Substitutions in a nanobody against a lipocalin-family protein

The target is a lipocalin/cytosolic fatty-acid binding domain-containing protein from the Cyanobacteriota/Melainabacteria group.

Target sequence: MQFGLKTSLTFFAATVCLAMPPMFPVQAQSAVQSVPFVDLKLYTGSWYEIASFETMFQDRDCAGTSATYTLNPDGTIKVWNQCYVPTFNGYRLDRIEGRAWVAEPNSQARLKVSFFGPFEGDYWVLALDENYQYALVGAPNRNYLWVLSRDPVMSESVYQSLLDTARSQGFDVSRLRLTPSREQGLNQGSARANSQVR

Starting nanobody, numbered sequentially along the chain: QVQLQESGGGLVQPGGSLRLSCAASGFVDDIIEMRWYRQAPGEEREFVAFINVETGTTNYADSVKGRFTISRDNGKNTLYLQMNSLKPEDTAVYFCVADGVESPDSWGQGTQVTVSS

Predicted complex (target, then binder):
């Protein structure tokens, strides 16, 4: 989770787009759309990961994965990501602190996030209910996607609604991996979170 | 770790009032927001109310707006839920939840509220 931000490949499709005539090559491209507005004072607190795209830079055994956001006085956001990784005789608590900031101030729905070092990733809120209980977050390049919830257990109907939104935005939802709960991960290691989605 | 203990539940007639309390102890300075959830038998857990500890910002589920009030006693680390105009559909176990930076998964044991004639 926290390590997926290291894979920024820069290719120069932008050069091609800049120099191209206005053409429709193979297909019309639909840009990812974030929600119209996020009140950051309501978005703070803890969010559990229900599912995400797997990356090569995350510990694949992460269980009970969560992010906790606090709003700093300067308007930036402190980020605490953590998960539990089973070990031979117990568990290791993996934690990393990061910082996020608004990249688009009118909506506050498009943020940049950075953990240690100079690298930053995109954090776009793609769906958010009116009570700030569940969210869909992704990157505009569609290489990252998270299904987040205040409750570590999410109903099947909510989960499928968020997947429908992800599909409508062009994300390949077959890449989603259900995140084990802390109990499931520590007891089983790799048992997927059937009990987290009902 | 943060420990939470709910109290104040009970049996009440429709139209009545109850005030739930949630006492927090342990790493209470780590708490950044607090919530109430409820769960009726055979139902999914339902969000009720939220308060941000630093800003005092609150939010409520539509089903309880205007009837329930969340508040907090800063000096005593106690969260309250004032429940007025209670209805049979408010019958549930009510849970207090605290989120902290280092302790994001702190739930109380719950307190039963029963609204019945």
């Amino acid at each position: 989770m926290q390590f997926g931000l290291k894979t920024s490949l820069t290719f120069f499709a932008a050069t091609v787009c800049l120099a191209m005539p206005p053409m429709f090559p193979v297909q019309a491209q639909s840009a990812v759309q974030s929600v119209p507005f996020v009140d950051l004072k309501l978005y703070t607190g803890s969010w559990y990961e229900i599912a995400s795209f797997e990356t090569m830079f995350q510990d694949r055994d992460c269980a009970g994965t969560s992010a906790t956001y606090t709003l700093n006085p300067d308007g930036t956001i402190k980020v605490w990501n953590q998960c539990y990784v089973p070990t031979f005789n117990g568990y290791r608590l993996d934690r990393i602190e990061g910082r996020a900031w608004v990249a688009e101030p009118n909506s506050q729905a498009r943020l940049k996030v950075s953990f240690f070092g100079p690298f930053e990733g995109d954090y776009w809120v793609l769906a958010l209910d009116e009570n700030y209980q569940y969210a869909l977050v992704g990157a505009p390049n569609r290489n990252y996607l998270w299904v987040l919830s205040r409750d570590p257990v999410m109903s099947e109907s909510v989960y499928q609604s968020l997947l429908d939104t992800a599909r409508s935005q062009g994300f390949d939802v077959s890449r989603l991996r259900l995140t084990p709960s802390r109990e499931q991960g520590l007891n089983q290691g790799s048992a997927r979170a059937n009990s987290q989605v009902r | 770790q943060v420990q939470l203990q709910e109290s104040g539940g009970g049996l009440v007639q429709p139209g009545g009032s109850l005030r739930l309390s949630c006492a927090a102890s342990g790493f209470v300075d780590d708490i950044i927001e607090m919530r109430w959830y409820r769960q009726a038998p055979g139902e999914e857990r339902e969000f009720v109310a939220f308060i941000n500890v630093e800003t005092g910002t609150t939010n409520y589920a539509d089903s309880v707006k205007g009837r329930f009030t969340i508040s907090r006693d800063n000096g005593k680390n106690t969260l309250y839920l004032q429940m007025n105009s209670l209805k049979p559909e408010d019958t549930a176990v009510y849970f207090c939840v605290a989120d902290g930076v280092e302790s994001p998964d702190s739930w109380g044991q719950g307190t039963q509220v029963t609204v019945s004639s």

All structures and effects on binding described here are computed predictions, not measurements.

Is the I32L version a better binder than the parent, meaning the best design so far?

Result: No, it is predicted to be poorer. In CDR1, the binder's Ile32 rests against target Gly45 and Thr70. Leucine gives no reliable bound model, so the site may prefer a side chain that branches close to the backbone.

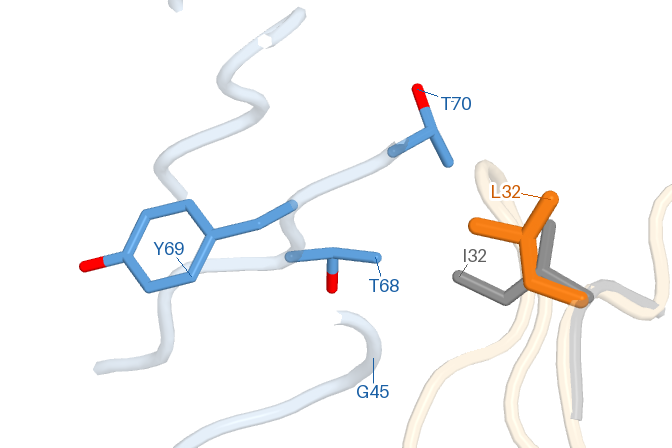
I32L laid onto the parent's pose near target Gly45 and Thr70, with the old side chain gray, the new one orange and target residues blue. In every panel, a dashed line is a polar contact in that particular model; only those that persist from model to model count as bonds in the text.

What is the verdict on T57F?

Result: Detrimental, by prediction. The binder's Thr57, in CDR2, lies against target Leu42. Phenylalanine could suit a leucine neighbour, but the binding mode becomes uncertain, perhaps because the ring is too bulky.

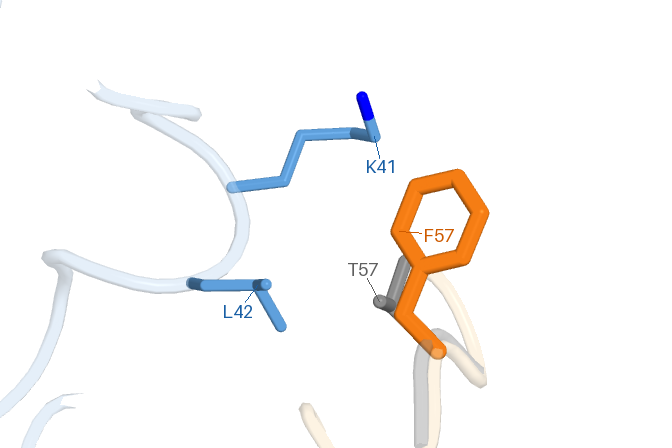
T57F laid onto the parent's pose near target Lys41 and Leu42.

Is the R35M variant an improvement over the parent?

Result: No, it is a predicted step backward. The binder's Arg35, in CDR1, sits near target Arg150. Methionine would remove that pairing of positive charges, yet no convincing complex emerges. The contacts do not explain why.

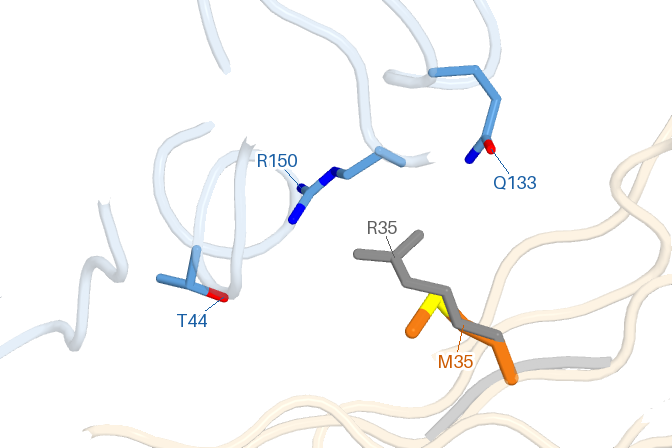
R35M laid onto the parent's pose near target Thr44, Gln133 and Arg150.

Does R35N make a better binder than the parent?

Result: No, a poorer one is expected. Short, polar asparagine also leaves the placement unresolved. Arginine may therefore supply something both neutral replacements lack, despite its proximity to target Arg150.

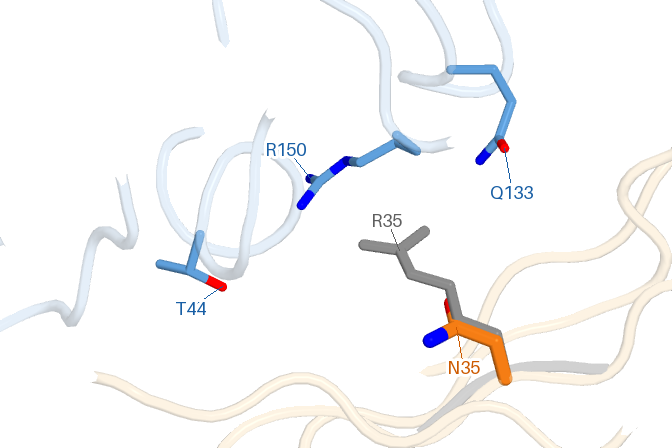
R35N laid onto the parent's pose near target Thr44, Gln133 and Arg150.

What is the verdict on N59F?

Result: Predicted to be detrimental. The binder's Asn59, in CDR2, only grazes target Leu42, Glu130 and Asn131. Phenylalanine yields no dependable pose, possibly because a large nonpolar ring suits this partly polar patch badly.

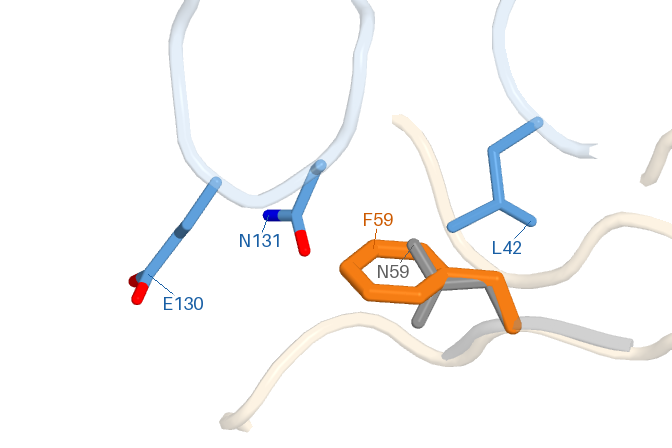
N59F laid onto the parent's pose near target Leu42, Glu130 and Asn131.

Does E54Y improve on the parent?

Result: No, it is modelled as a step backward. The binder's Glu54, in CDR2, just brushes target Leu71. With tyrosine the complex cannot be placed confidently, which so faint a contact does not explain.

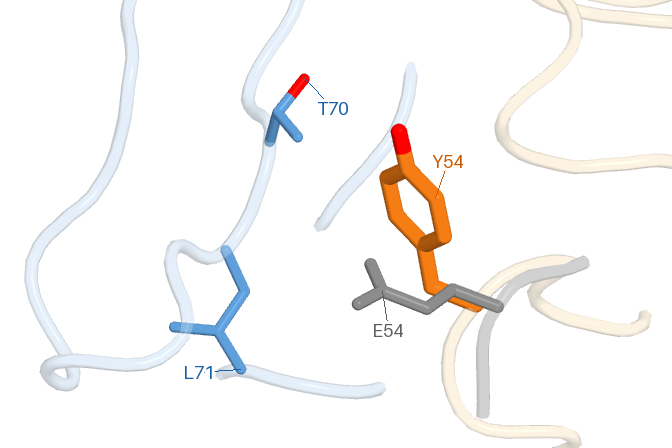
E54Y near target Thr70 and Leu71.

Is the T58F version a better binder than the parent?

Result: No, it is predicted to bind less well. The binder's Thr58, in CDR2, hardly reaches target Leu42, and phenylalanine leaves the docking in doubt. An effect on the nanobody's own shape is possible, but the contacts offer no reason.

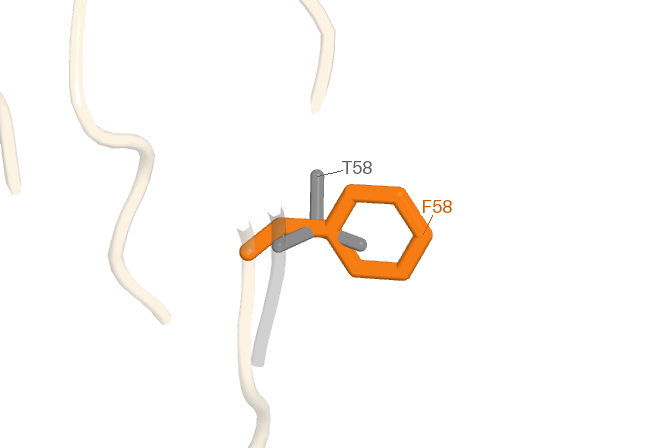
T58F, with no target residue close enough to draw.

What is the verdict on E33D?

Result: Beneficial in the prediction, and this design becomes the parent. The binder's Glu33, in CDR1, hydrogen-bonds to target Thr44 and the Gly45 backbone, packs against Gly45 and forms a salt bridge with Arg150. The shorter aspartate keeps only the backbone bond, and binder Pro104 loses touch with target Gln82. These losses do not account for the gain, though a shorter side chain may let the surfaces settle together more comfortably.

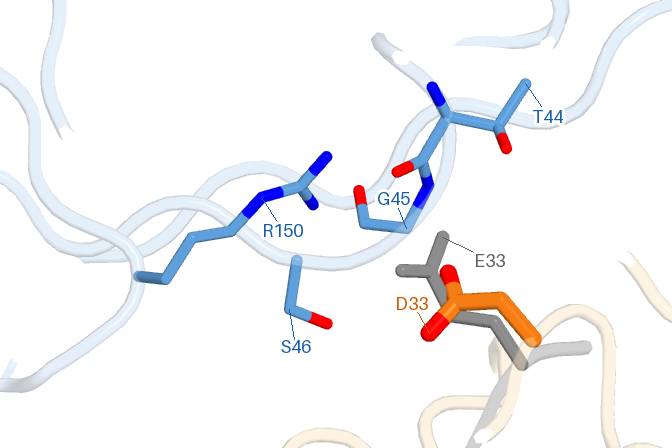
E33D near target Thr44, Gly45 and Arg150.

Is the N59D variant an improvement over the parent?

Result: No, it is a large predicted step backward. In this parent, binder Asn59 leans on target Leu42 and hydrogen-bonds to the Glu130 backbone. Aspartate gives no trustworthy pose. It cannot donate a hydrogen bond as the amide can, and it brings negative charge toward Glu130. Since phenylalanine also fared worse, the amide itself probably matters.

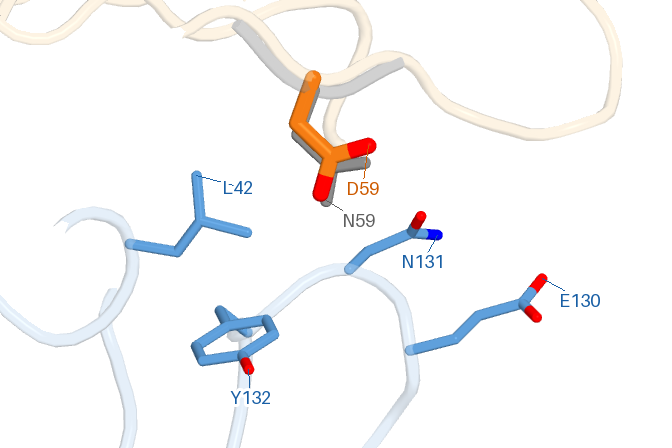
N59D laid onto the parent's pose near target Leu42, Glu130 and Asn131.

Does S103D make a better binder than the parent?

Result: Yes, it is predicted to, and it is carried forward. Neither serine nor aspartate at this CDR3 position holds a stable contact with the target. Elsewhere, binder Arg35 now packs against target Arg150, and the backbone of binder Val101 hydrogen-bonds to target Arg95. The benefit seems indirect, perhaps through the loop's shape or charge.

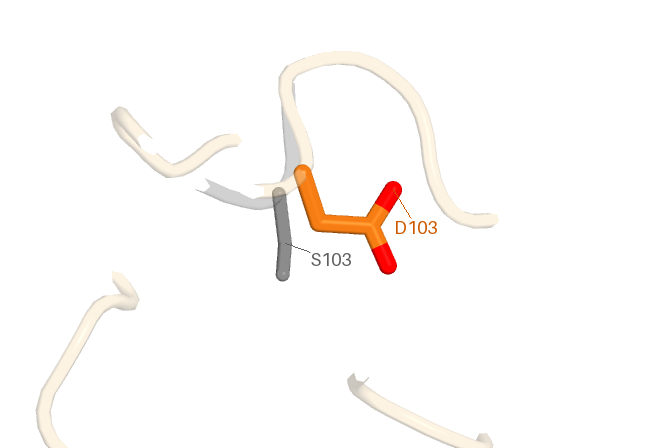
S103D, with no target residue close enough to draw.

What is the verdict on V101E?

Result: Strongly beneficial, as computed, making this the new parent. The binder's Val101, in CDR3, packs against target Trp80 and bonds through its backbone to Arg95. Glutamate instead lies against target Thr70 and forms a salt bridge with Lys78, a charge pairing unavailable to valine that plausibly drives the gain.

Its neighbour Glu102 gives up a salt bridge with target Arg95 and packs against Lys78. Binder Ile32 and Asp99 gain contact with target Gly45, while binder Arg35 stops packing against target Arg150.

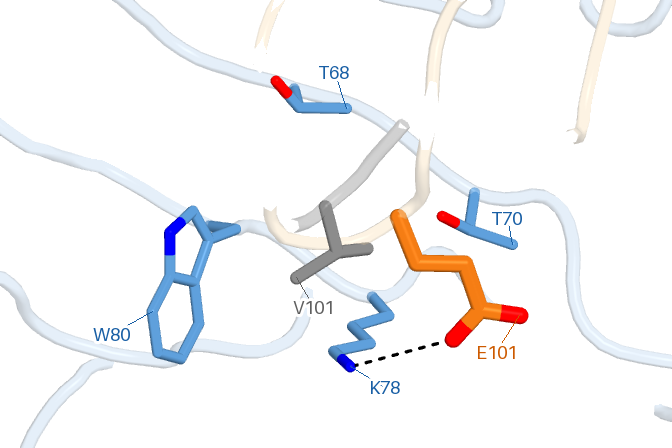
V101E near target Thr70, Lys78 and Trp80.

Does D33M improve on the parent?

Result: No, the two are predicted to be on par, so Asp33 stays. Methionine trades the hydrogen bond to the target's Gly45 backbone for packing against Thr44 and Gly45. Binder Phe50 gains contact with target Tyr132, and binder Asn59 shifts from target Leu42 to Asn131. Binder Tyr37 loses packing on target Gln133, and binder Arg35 is no longer close to target Arg150. The changes appear to balance, suggesting that position 33 needs no charge.

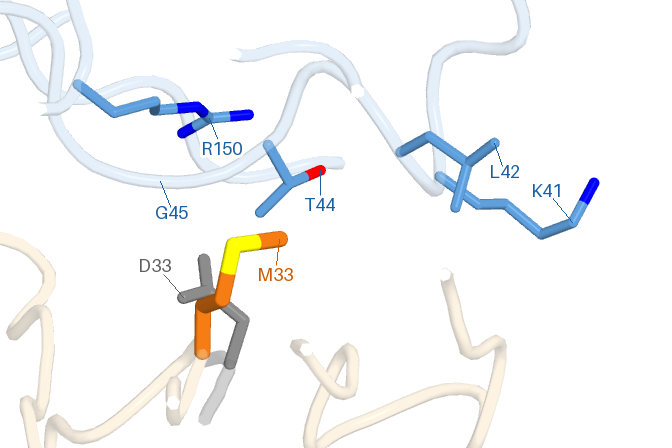
D33M near target Thr44, Gly45 and Arg150.

Is the P104V version a better binder than the parent?

Result: No, predicted binding is about equal, and proline is kept. In this parent, CDR3's Pro104 again touches target Gln82, and similarly compact valine does likewise. The hydrogen bond to target Thr44 passes from binder Asn52 to Asp33, and the backbone of binder Asp103 bonds to target Thr68. Proline's rigidity seems dispensable here.

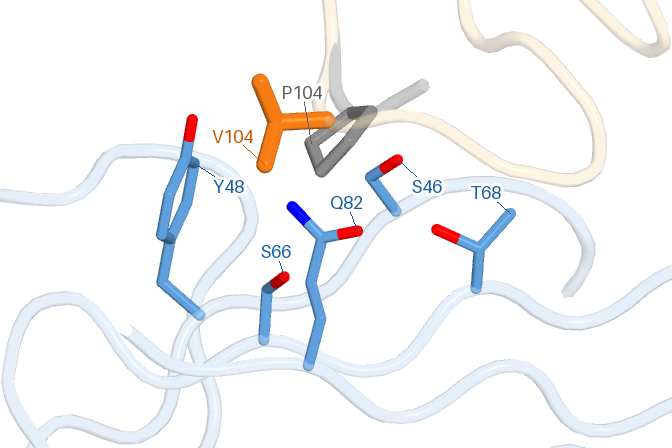
P104V near target Tyr48, Thr68 and Gln82.

What is the verdict on F50N?

Result: Predicted to be strongly detrimental. The binder's Phe50, in CDR2, packs against target Leu42, whereas the small, polar asparagine makes no lasting contact. Binder Ile32 also loses target Thr70, and binder Asp33 and Asn52 lose their bonds to the backbones of target Gly45 and Lys41, respectively. Binder Glu101 gains packing on target Lys78, but the hydrophobic contact it cannot replace probably steadies much of the surrounding interface.

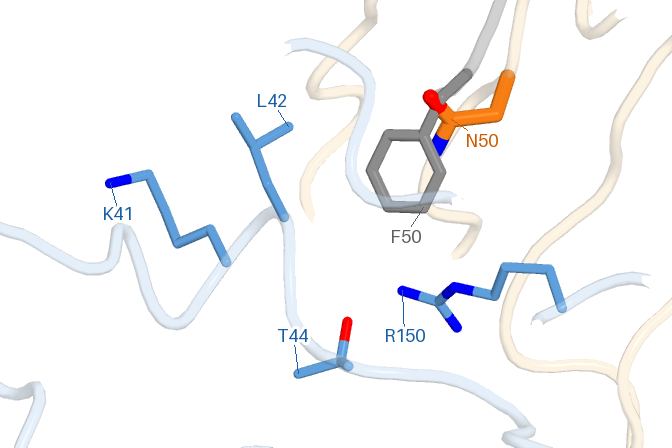
F50N near target Lys41, Leu42 and Thr44.

Is the I32V variant an improvement over the parent?

Result: No, it is modelled as on par, and isoleucine remains. Binder Val32 keeps the contact with target Thr70 but gives up Gly45. Valine shares isoleucine's branching at the beta carbon, which may explain why it is tolerated while leucine, in an earlier parent, is not.

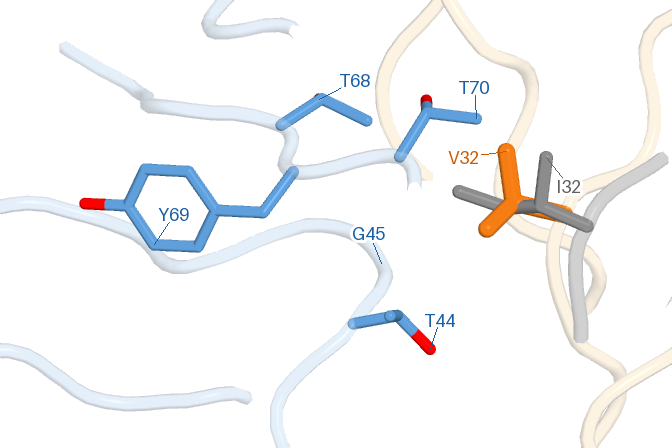
I32V near target Gly45 and Thr70.

Does G100P make a better binder than the parent?

Result: No, they are expected to bind similarly, so glycine stays. Either residue at this CDR3 position only skims target Thr68. Binder Asp33 gains a hydrogen bond to target Thr44, binder Glu101 packs against target Lys78, and the backbone of binder Glu102 bonds to target Trp80. Binder Asp99 loses its salt bridge with target Arg150, perhaps offsetting those gains.

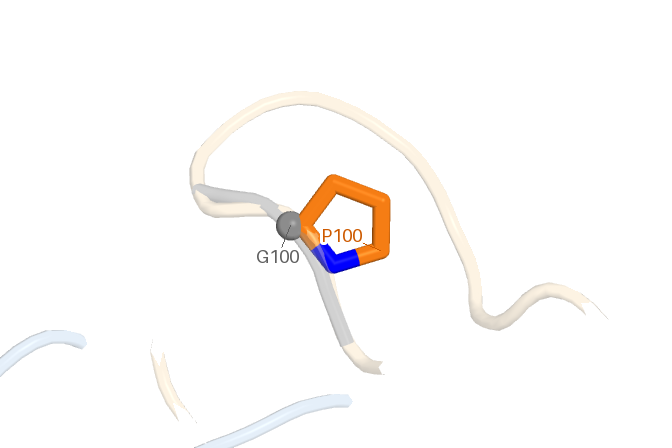
G100P, with no target residue close enough to draw.

The best design overall is E33D/S103D/V101E, predicted to bind far better than the starting nanobody, with a confidently modelled interface.

Its sequence: QVQLQESGGGLVQPGGSLRLSCAASGFVDDIIDMRWYRQAPGEEREFVAFINVETGTTNYADSVKGRFTISRDNGKNTLYLQMNSLKPEDTAVYFCVADGEEDPDSWGQGTQVTVSS

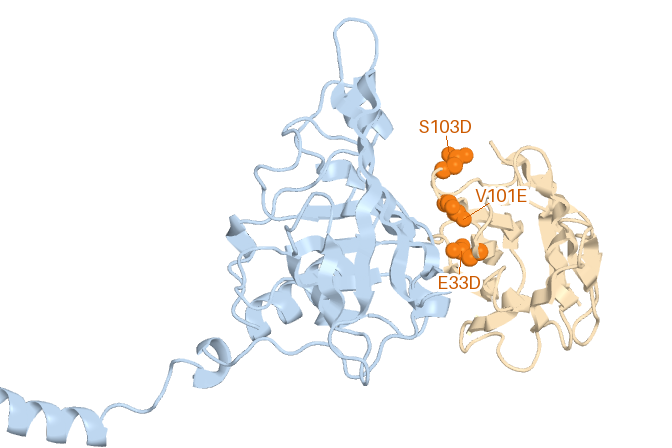
The final complex, with the target pale blue, the binder pale orange and the side chains changed by E33D/S103D/V101E as orange spheres.

What does this target want from a binder?

The predictions favor hydrophobic packing on target Leu42 from binder Phe50, flanked by a small Thr57 and the amide of Asn59. They also favor an acidic CDR3: Glu101 and Glu102 pair with target Lys78, Asp99 pairs with target Arg150, and Asp103 seems to help indirectly. Near target Gly45 and Thr70, binder position 32 does best with isoleucine or valine, and position 33 with aspartate or methionine. Position 104 accepts proline or valine, and position 100 glycine or proline.

Other modelled contacts, untested by substitution, join binder Tyr37 and Phe47 to target Gln133, binder Arg45 to target Asp151, binder Asn52 to target Lys41 and Thr44, and binder Asp105 to target Tyr48.

The predictions disfavor the aromatic residues tried at binder positions 54, 57, 58 and 59, as well as aspartate at 59, asparagine at 50 and leucine at 32. They also favor keeping binder Arg35 over methionine or asparagine, despite the like charge facing it.